# Substitutions in a minibinder against an SCP2 domain-containing protein

Target sequence: MAAQNDVNPQQVTPEEFARLVKGSSDEDIAATVHQAGTADVLDRIFEGMEERFRPEKASDVDSDIVFEINDEGDTHSYLVAIHDGACKAERGAAEDPKVKLTADLVPFVKLVTGEAQGPALFMSGKLKVSGDLMFSTRIMTFFDQPKA

Starting binder sequence: MSAAEIFLKFVRRGSLSDEEMAQFVKETKNPGLTEMYEEKKKEGEFSLREAFYNILRLFRDAFPNPDEVAKLIQ

Folding the sequences together gives this model.
């Protein structure tokens, strides 16, 4: 825990994290996540996505979504499984997911906090999509975004 | 010409040439888009253009307004 920052990333609410991201440079975002532990931060992000899931937005969905997040040569894989109006988001993968999304750490953080739009990341090469591209445009709408 | 520049042309003009569509696929290098492009190209010009424009309209709708799209090009 950094003495000059009074914030413990392990106890930061999703709204506090979104505010931090909005006000920070890419370099500062990466440094903050690395200091807190990338895997631990990602666990909390996906836990937050599960908690913010809106079943009414995904009533037609029965699919597995894989996120691959690259950070300093490591790949962190998360499975977001939406079935029967429920969402489970955890470390893992699926063999044949509806969509697999791949991004580096900072673009991913910006995507899930609403600081970057998925199509913008796609067009700049910061978000790679394999599988059903049309479905991928809907994914972020299944979840409430934390307000910064 | 970047993918974002081509996209802005679509947003403003409502259309792309065949060369512009091909360049957009090249610039993004995205496997989902490349696969759709090649599949639809084999089906014919109308099928390709319809599927491609559907994707671009969904992309456009992710932005609050056209001025936010223009910001991609700085």
């Amino acid at each position: 825990m950094a003495a000059q920052n009074d914030v413990n990333p392990q106890q930061v609410t999703p709204e506090e994290f979104a505010r931090l991201v909005k006000g920070s440079s890419d370099e500062d975002i990466a440094a903050t996540v690395h200091q807190a532990g990338t895997a631990d931060v990602l666990d909390r992000i996906f836990e937050g996505m599960e908690e913010r899931f809106r079943p009414e937005k995904a009533s037609d969905v029965d699919s597995d979504i894989v996120f691959e997040i690259n950070d300093e040569g490591d790949t962190h894989s998360y499975l977001v499984a939406i079935h029967d109006g429920a969402c489970k988001a955890e470390r893992g993968a699926a063999e044949d997911p509806k969509v697999k999304l791949t991004a580096d750490l900072v673009p991913f953080v910006k995507l899930v906090t609403g600081e970057a739009q998925g199509p913008a990341l796609f067009m700049s090469g910061k978000l790679k999509v394999s599988g059903d591209l049309m479905f991928s445009t809907r994914i972020m709408t299944f979840f409430d975004q934390p307000k910064a | 010409m970047s993918a974002a520049e081509i996209f802005l042309k679509f947003v403003r003009r409502g259309s792309l040439s065949d060369e512009e569509m091909a360049q957009f696929v090249k610039e993004t290098k995205n496997p989902g888009l490349t696969e759709m492009y090649e599949e639809k190209k084999k089906e014919g010009e109308f099928s390709l253009r319809e599927a491609f424009y559907n994707i671009l309209r969904l992309f456009r709708d992710a932005f609050p307004n056209p001025d936010e799209v223009a910001k991609l090009i700085q």

The target is an SCP2 domain-containing protein from Actinomycetota, or possibly one domain of it. The site is largely hydrophobic: a helix bearing Pro119, Ala120, Phe122 and Met123, a strand from Lys128 to Ser130, and a helical stretch with Leu133, Met134 and Thr137.

The 74-residue binder starts with mostly nonpolar side chains against the target's helices, while its Asn30 and Gly32 hydrogen-bond to the backbone around the strand. Residues numbered above 100 are always the target's, and the others named here are the binder's. All structures and binding effects are computed, not measured.

## Candidate 1: A4E

A4E improves predicted binding over the starting design. In binder helix 1, Ala4 only grazes target Met123, whereas Glu4 rests against it, probably because its extra methylene groups reach farther. Binder Asn30 also gains contact with target Lys128. This candidate becomes the current lead.

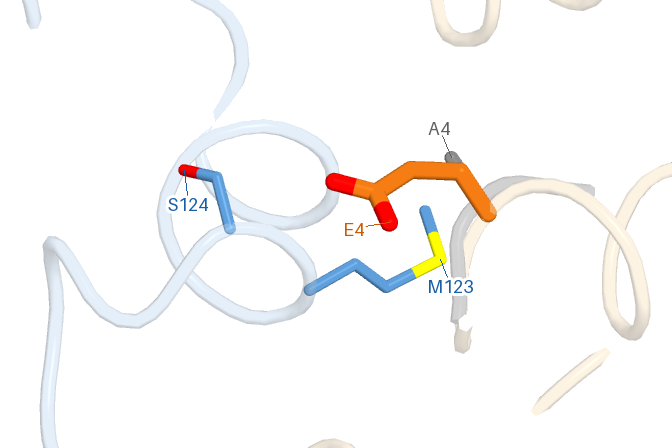
A4E beside target Met123 and Ser124, with the old side chain in gray, the new one in orange and target residues in blue. These views use one predicted model apiece and draw its polar contacts as dashes; some don't hold up in repeat predictions, and the text doesn't count them.

## Candidate 2: F24V/G32K

F24V/G32K scores far below the current lead and is dropped. In the lead, Phe24 of helix 2 lies against target Met123, and Gly32 of helix 3 shares a backbone hydrogen bond with target Val129. The variant cannot be placed reliably. Valine may leave a gap, or lysine may crowd the closely paired backbones.

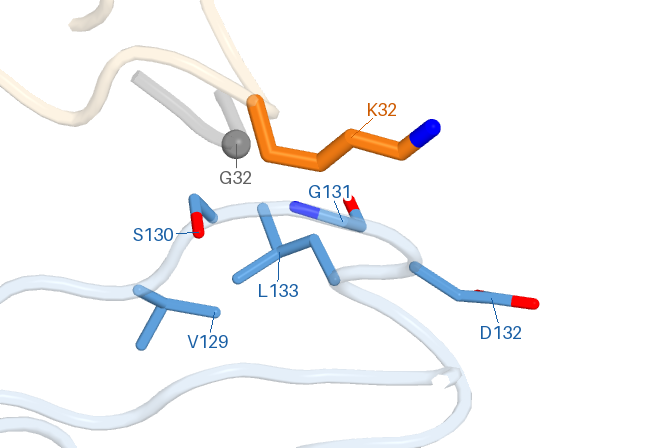
G32K laid onto the earlier design's pose, beside target residues Val129 to Leu133.

## Candidate 3: F63N

With F63N, predicted binding is much weaker. Phe63, in a binder loop, covers target Gln117 and Pro119, while Asn63 only brushes Gln117. A small polar amide is probably a poor partner for the nonpolar proline ring. Phe63 stays.

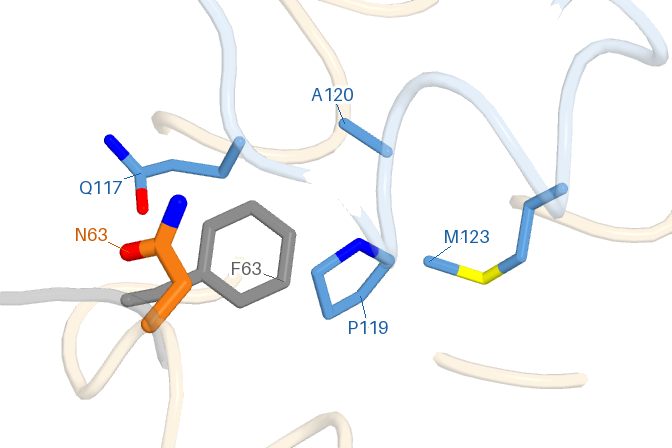
F63N with target Gln117, Pro119, Ala120 and Met123.

## Candidate 4: N54I

N54I leaves predicted binding essentially unchanged and is not kept. Either side chain reaches target Met134 from helix 4, but in the variant binder Leu58 loses its contact with that methionine. The added hydrophobic group may simply trade one contact for another.

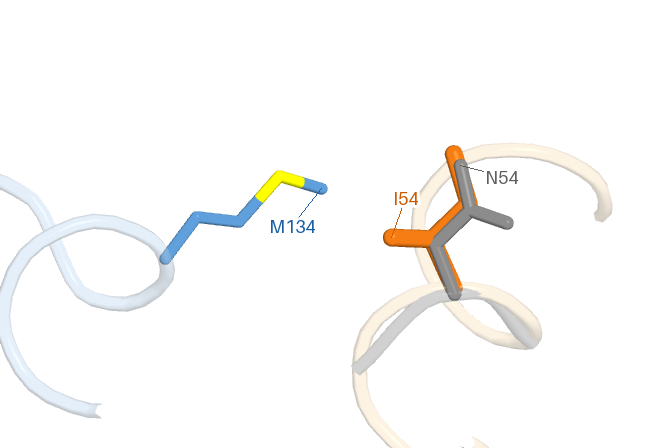
N54I next to target Met134.

## Candidate 5: E4P/I55F

E4P/I55F is predicted to diminish binding, so the current lead stands. Pro4 still meets target Met123. In helix 4, Phe55 keeps the isoleucine's contacts with target Leu133 and Met134 and adds Phe122 and Thr137, so lost contacts do not explain the result. Proline may strain helix 1, or the phenyl ring may fit awkwardly.

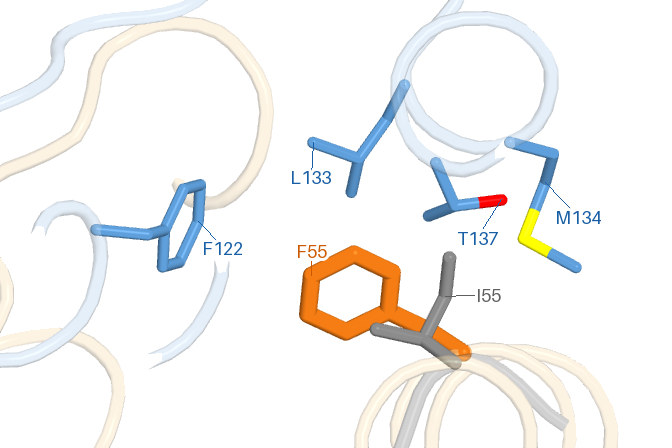
I55F among target Phe122, Leu133, Met134 and Thr137.

## Candidate 6: T28A/P31I/N54V/A62Q

Predicted binding is sharply reduced by T28A/P31I/N54V/A62Q, and the set is discarded. In the current lead, Thr28 touches target Phe122 and hydrogen-bonds through its backbone to Lys128. Pro31 meets target Lys128 and Ser130, Asn54 meets Met134, and Ala62 meets Pro119. No dependable model of the new complex emerges, and no single substitution can be blamed.

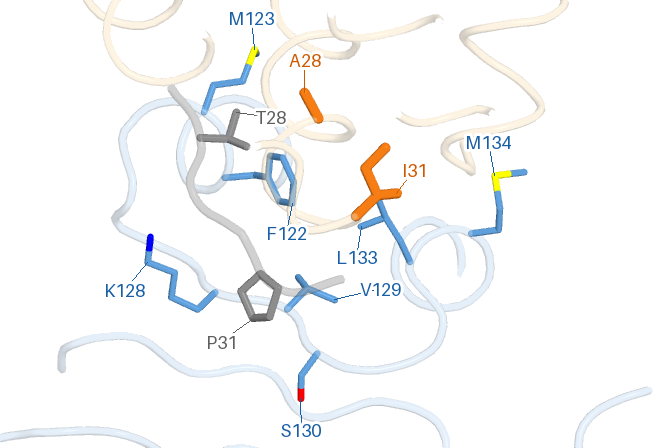
P31I and T28A overlaid on the earlier pose, near target Phe122, Lys128, Val129 and Ser130.

## Candidate 7: E4N/T28W

E4N/T28W scores far below the current lead, and neither substitution is kept. Its binding mode is uncertain. Asparagine shortens the side chain that reaches target Met123, while tryptophan puts a large indole where a compact threonine sits against target Phe122. Crowding there is plausible but not isolated.

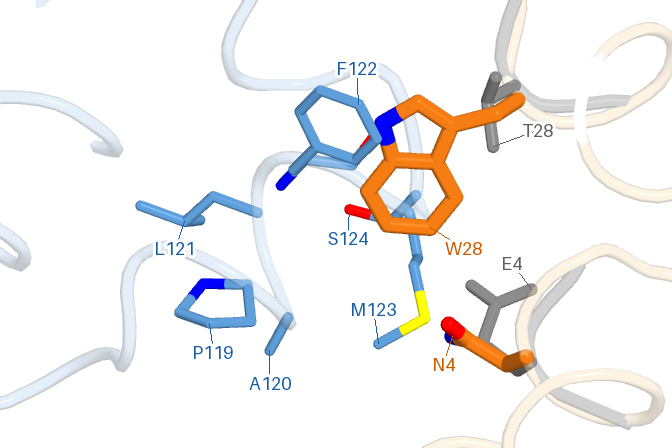
T28W and E4N placed on the earlier pose, alongside target residues Pro119 to Ser124.

## Candidate 8: F7N/T28F/K29R/L33I

For F7N/T28F/K29R/L33I, predicted binding is far weaker, and the current lead holds. There, Phe7 contacts target Met123, Thr28 and Leu33 contact Phe122, and Leu33 also reaches Leu133. The backbones of Thr28 and Lys29 hydrogen-bond to target Lys128. The variant finds no convincing placement, perhaps because a polar residue at 7 or a bulky one at 28 disrupts the hydrophobic face.

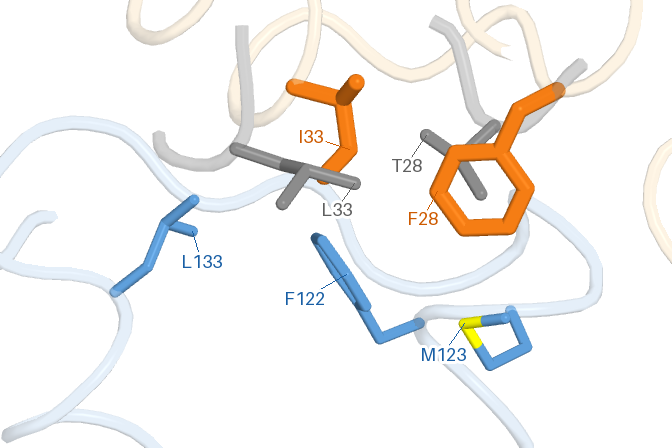
T28F and L33I with target Phe122, Met123 and Leu133.

## Candidate 9: N30Q/E45P

N30Q/E45P is predicted to boost binding, and both substitutions enter the current lead. Asn30, in a binder loop, hydrogen-bonds to the backbone of target Leu127 and Val129 and lies against Phe122 and Lys128. Gln30, one methylene longer, keeps all of this and adds a hydrogen bond to the Phe122 backbone, although binder Lys29 loses its backbone bond to Lys128.

Position 45, in helix 4, has no lasting target contact before or after. Gln30 is thus the likelier source of the gain, though an effect of proline on the binder's fold is possible.

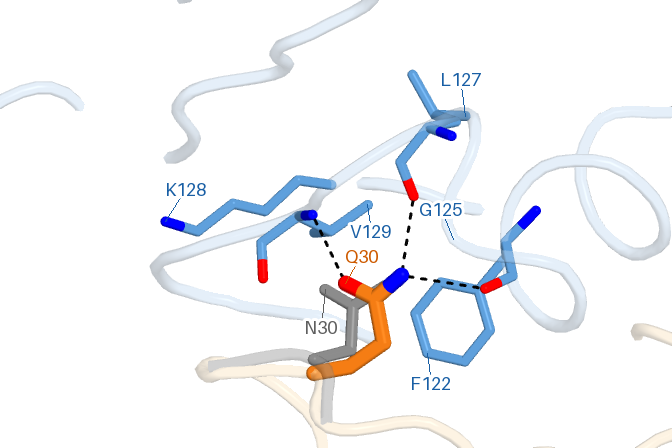
N30Q with target Phe122, Gly125, Leu127, Lys128 and Val129.

## Candidate 10: F59L/A62S

F59L/A62S reduces predicted binding and is set aside. In helix 4, Leu59 retains the contacts with target Pro119 and Phe122 and adds Met123, and Ser62 meets Pro119 as alanine does. Binder Lys29 regains its backbone bond to Lys128, but Glu4 loses Met123, and Thr28 and Leu33 both lose Phe122. The pair appears to loosen the surrounding packing.

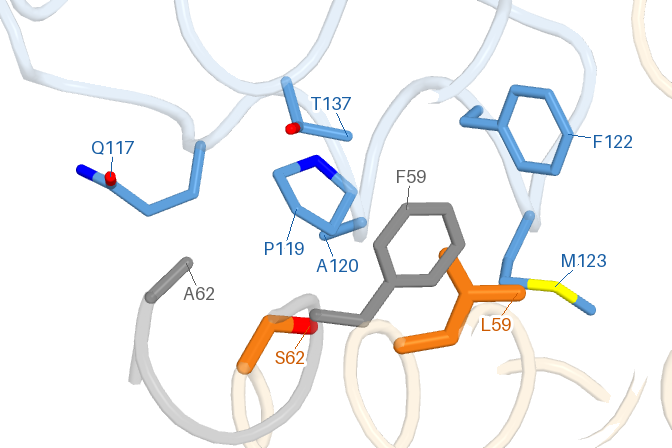
F59L and A62S near target Pro119, Phe122, Met123 and Thr137.

## Candidate 11: G32A/E38D/L58A/A62Q

Predicted binding is stronger with G32A/E38D/L58A/A62Q, which becomes the current lead. Ala32 preserves the backbone hydrogen bond with target Val129 and, with its added methyl group, nestles against Val129, Ser130 and Leu133. Gln62 stays on target Pro119, and its amide reaches the backbone of Thr137 to form a new hydrogen bond.

Ala58 contacts target Met134 and Thr137 as leucine does, position 38 remains outside the interface, and binder Ala3 gains contact with Met123. Ala32 and Gln62 offer the clearest explanations, but neither is tested alone.

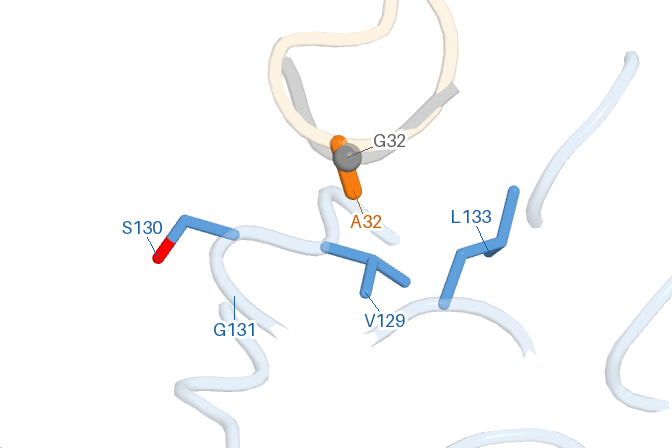
G32A beside target Val129, Ser130, Gly131 and Leu133.

## Candidate 12: Q30M/P31Y/N54M/F63N

Q30M/P31Y/N54M/F63N scores far below the current lead and is dropped, with no trustworthy pose to inspect. Methionine lacks the amide through which Gln30 bonds to the target backbone, and F63N, which removes the ring from target Gln117, Pro119 and Ala120, is already costly alone. Pro31 and Asn54 only skim target Val129 and Met134 in the lead, so their part is unclear.

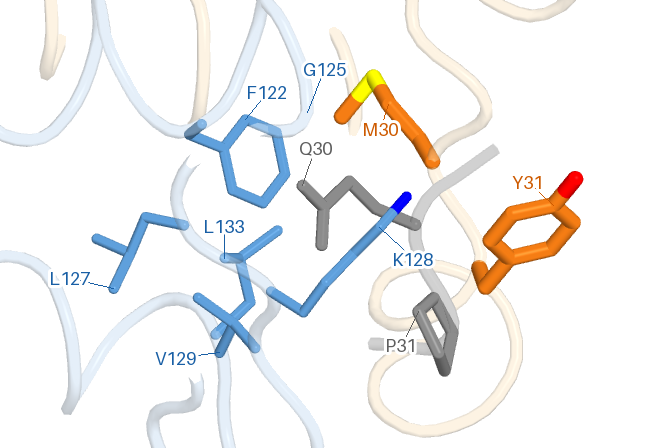
Q30M and P31Y superimposed on the earlier pose, near target Phe122, Leu127, Lys128 and Val129.

## Candidate 13: Q30N/A32W

Q30N/A32W is predicted to diminish binding greatly and is not retained. The model cannot place it with confidence. Returning to Asn30 probably forfeits the hydrogen bond to target Phe122, but earlier leads tolerate that residue. Suspicion falls more on Trp32, which may not fit where alanine tucks against target Val129, Ser130 and Leu133.

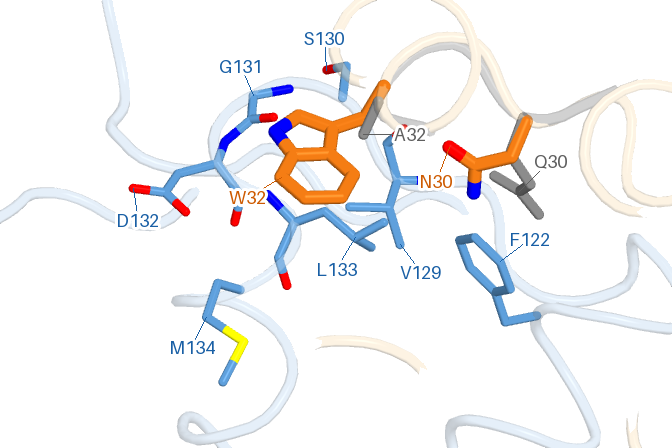
A32W and Q30N laid onto the earlier pose, with target Phe122 and residues Val129 to Met134.

## Candidate 14: F63L

F63L scores about level with the current lead, which keeps Phe63. Leu63 holds target Gln117 and Pro119 but not Ala120, while binder Ala3 and Ala58 lose Met123 and Met134, respectively. Set beside F63N, this suggests that the position needs a sizeable hydrophobic group, though not necessarily an aromatic one.

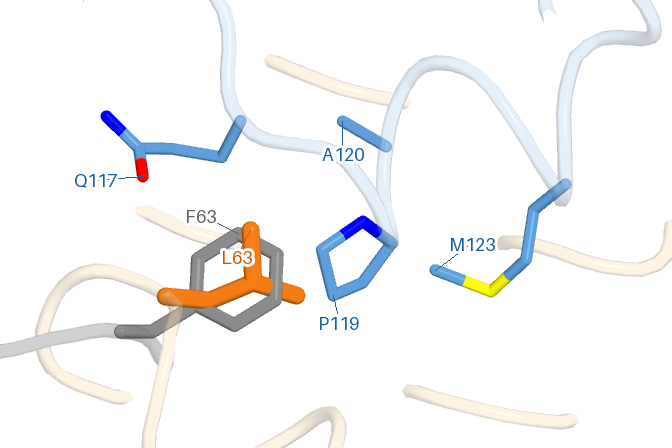
F63L facing target Gln117, Pro119, Ala120 and Met123.

## Candidate 15: E4F/F24Y/I55G/F63L

With E4F/F24Y/I55G/F63L, predicted binding is greatly reduced, and the current lead stays. Phe4 and Tyr24 still meet target Met123, and Leu63 again gives up Ala120. Gly55 hardly reaches Met134, whereas isoleucine fits against both Leu133 and Met134. Binder Ala58 also loses Met134, and Leu72 loses Ala120. I55G is the likeliest cause, since glycine removes packing and can destabilize a helix, but it is not isolated.

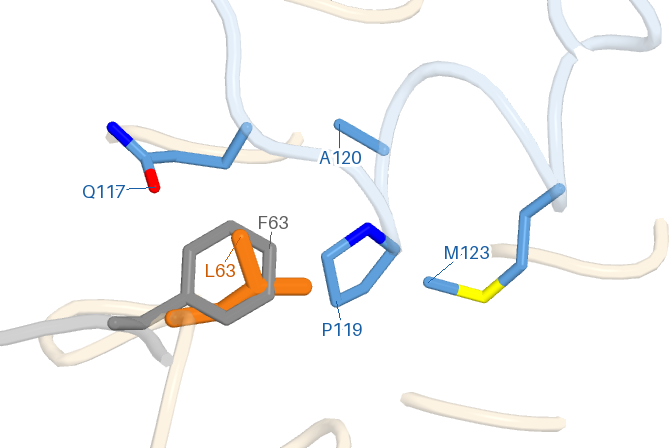
The F63L substitution of this candidate, with target Gln117, Pro119, Ala120 and Met123.

## Candidate 16: K29G

Predicted binding is about the same after K29G, which is not carried forward. In the current lead, the loop residue Lys29 has only a glancing contact with target Lys128, and Gly29 has no persistent one. The lysine side chain seems to contribute little.

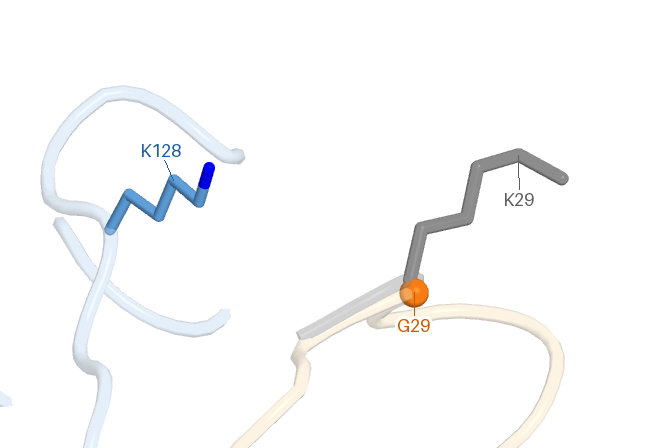
K29G near target Lys128.

## Candidate 17: N54M/Q62Y

N54M/Q62Y makes predicted binding much weaker and is discarded. Neither new side chain stays in touch with the target, so Gln62's contact with Pro119 and hydrogen bond to Thr137 disappear, as does Asn54's marginal contact with Met134. The binder shifts, with Ala58 leaving target Met134 and Phe63 leaving Gln117. Tyrosine may be too bulky at 62, though Met54 could contribute.

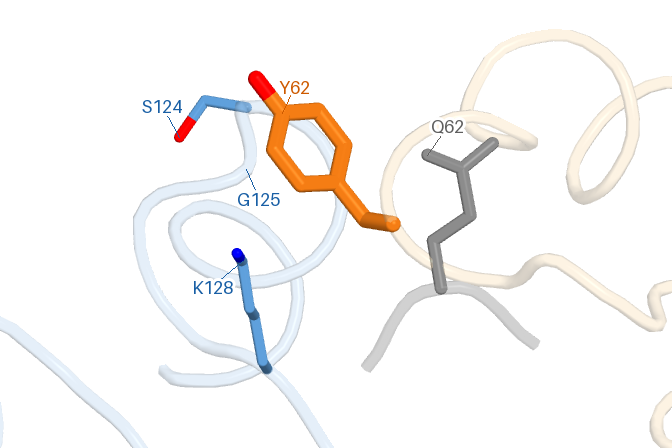
Q62Y with the old binder laid onto the new pose, showing target Ser124, Gly125 and Lys128.

## The resulting design

Candidate 11 is the best overall. It carries A4E/N30Q/G32A/E38D/E45P/L58A/A62Q, its interface is modelled with confidence, and its predicted binding is far stronger than that of the starting design.

Final binder sequence: MSAEEIFLKFVRRGSLSDEEMAQFVKETKQPALTEMYDEKKKEGPFSLREAFYNILRAFRDQFPNPDEVAKLIQ

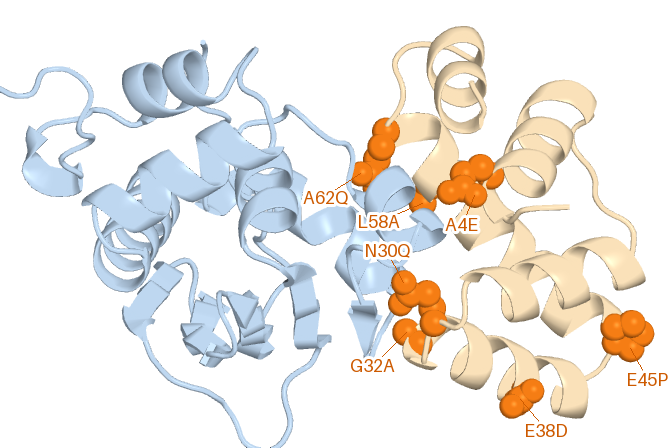
The whole final complex, with the target in pale blue, the binder in pale orange and side chains that differ from the start as orange spheres.

## What this target wants from a binder

The predictions favor a mostly hydrophobic face over the target's helices. Binder Ala3, Phe7 and Phe24 gather around target Met123, where glutamate at 4 does better than alanine. Thr28, Leu33 and Phe59 meet target Phe122, Ile55 covers Leu133 and Met134, and Leu72 meets Ala120. Position 63 needs a nonpolar side chain such as phenylalanine or leucine against target Pro119, while alanine appears sufficient at 58.

They also favor hydrogen bonds to the target's backbone. The best combination has glutamine at 30 reaching Phe122, Leu127 and Val129, glutamine at 62 reaching Thr137, and a small alanine at 32 pairing with Val129. The single substitutions tried at 29 and 54 make little difference.

The clearest thing to avoid is a small polar residue such as asparagine at 63. Less certainly, because these substitutions come in groups, the predictions disfavor large side chains at 28 and 32, loss of the amide at 30, glycine at 55 and tyrosine at 62.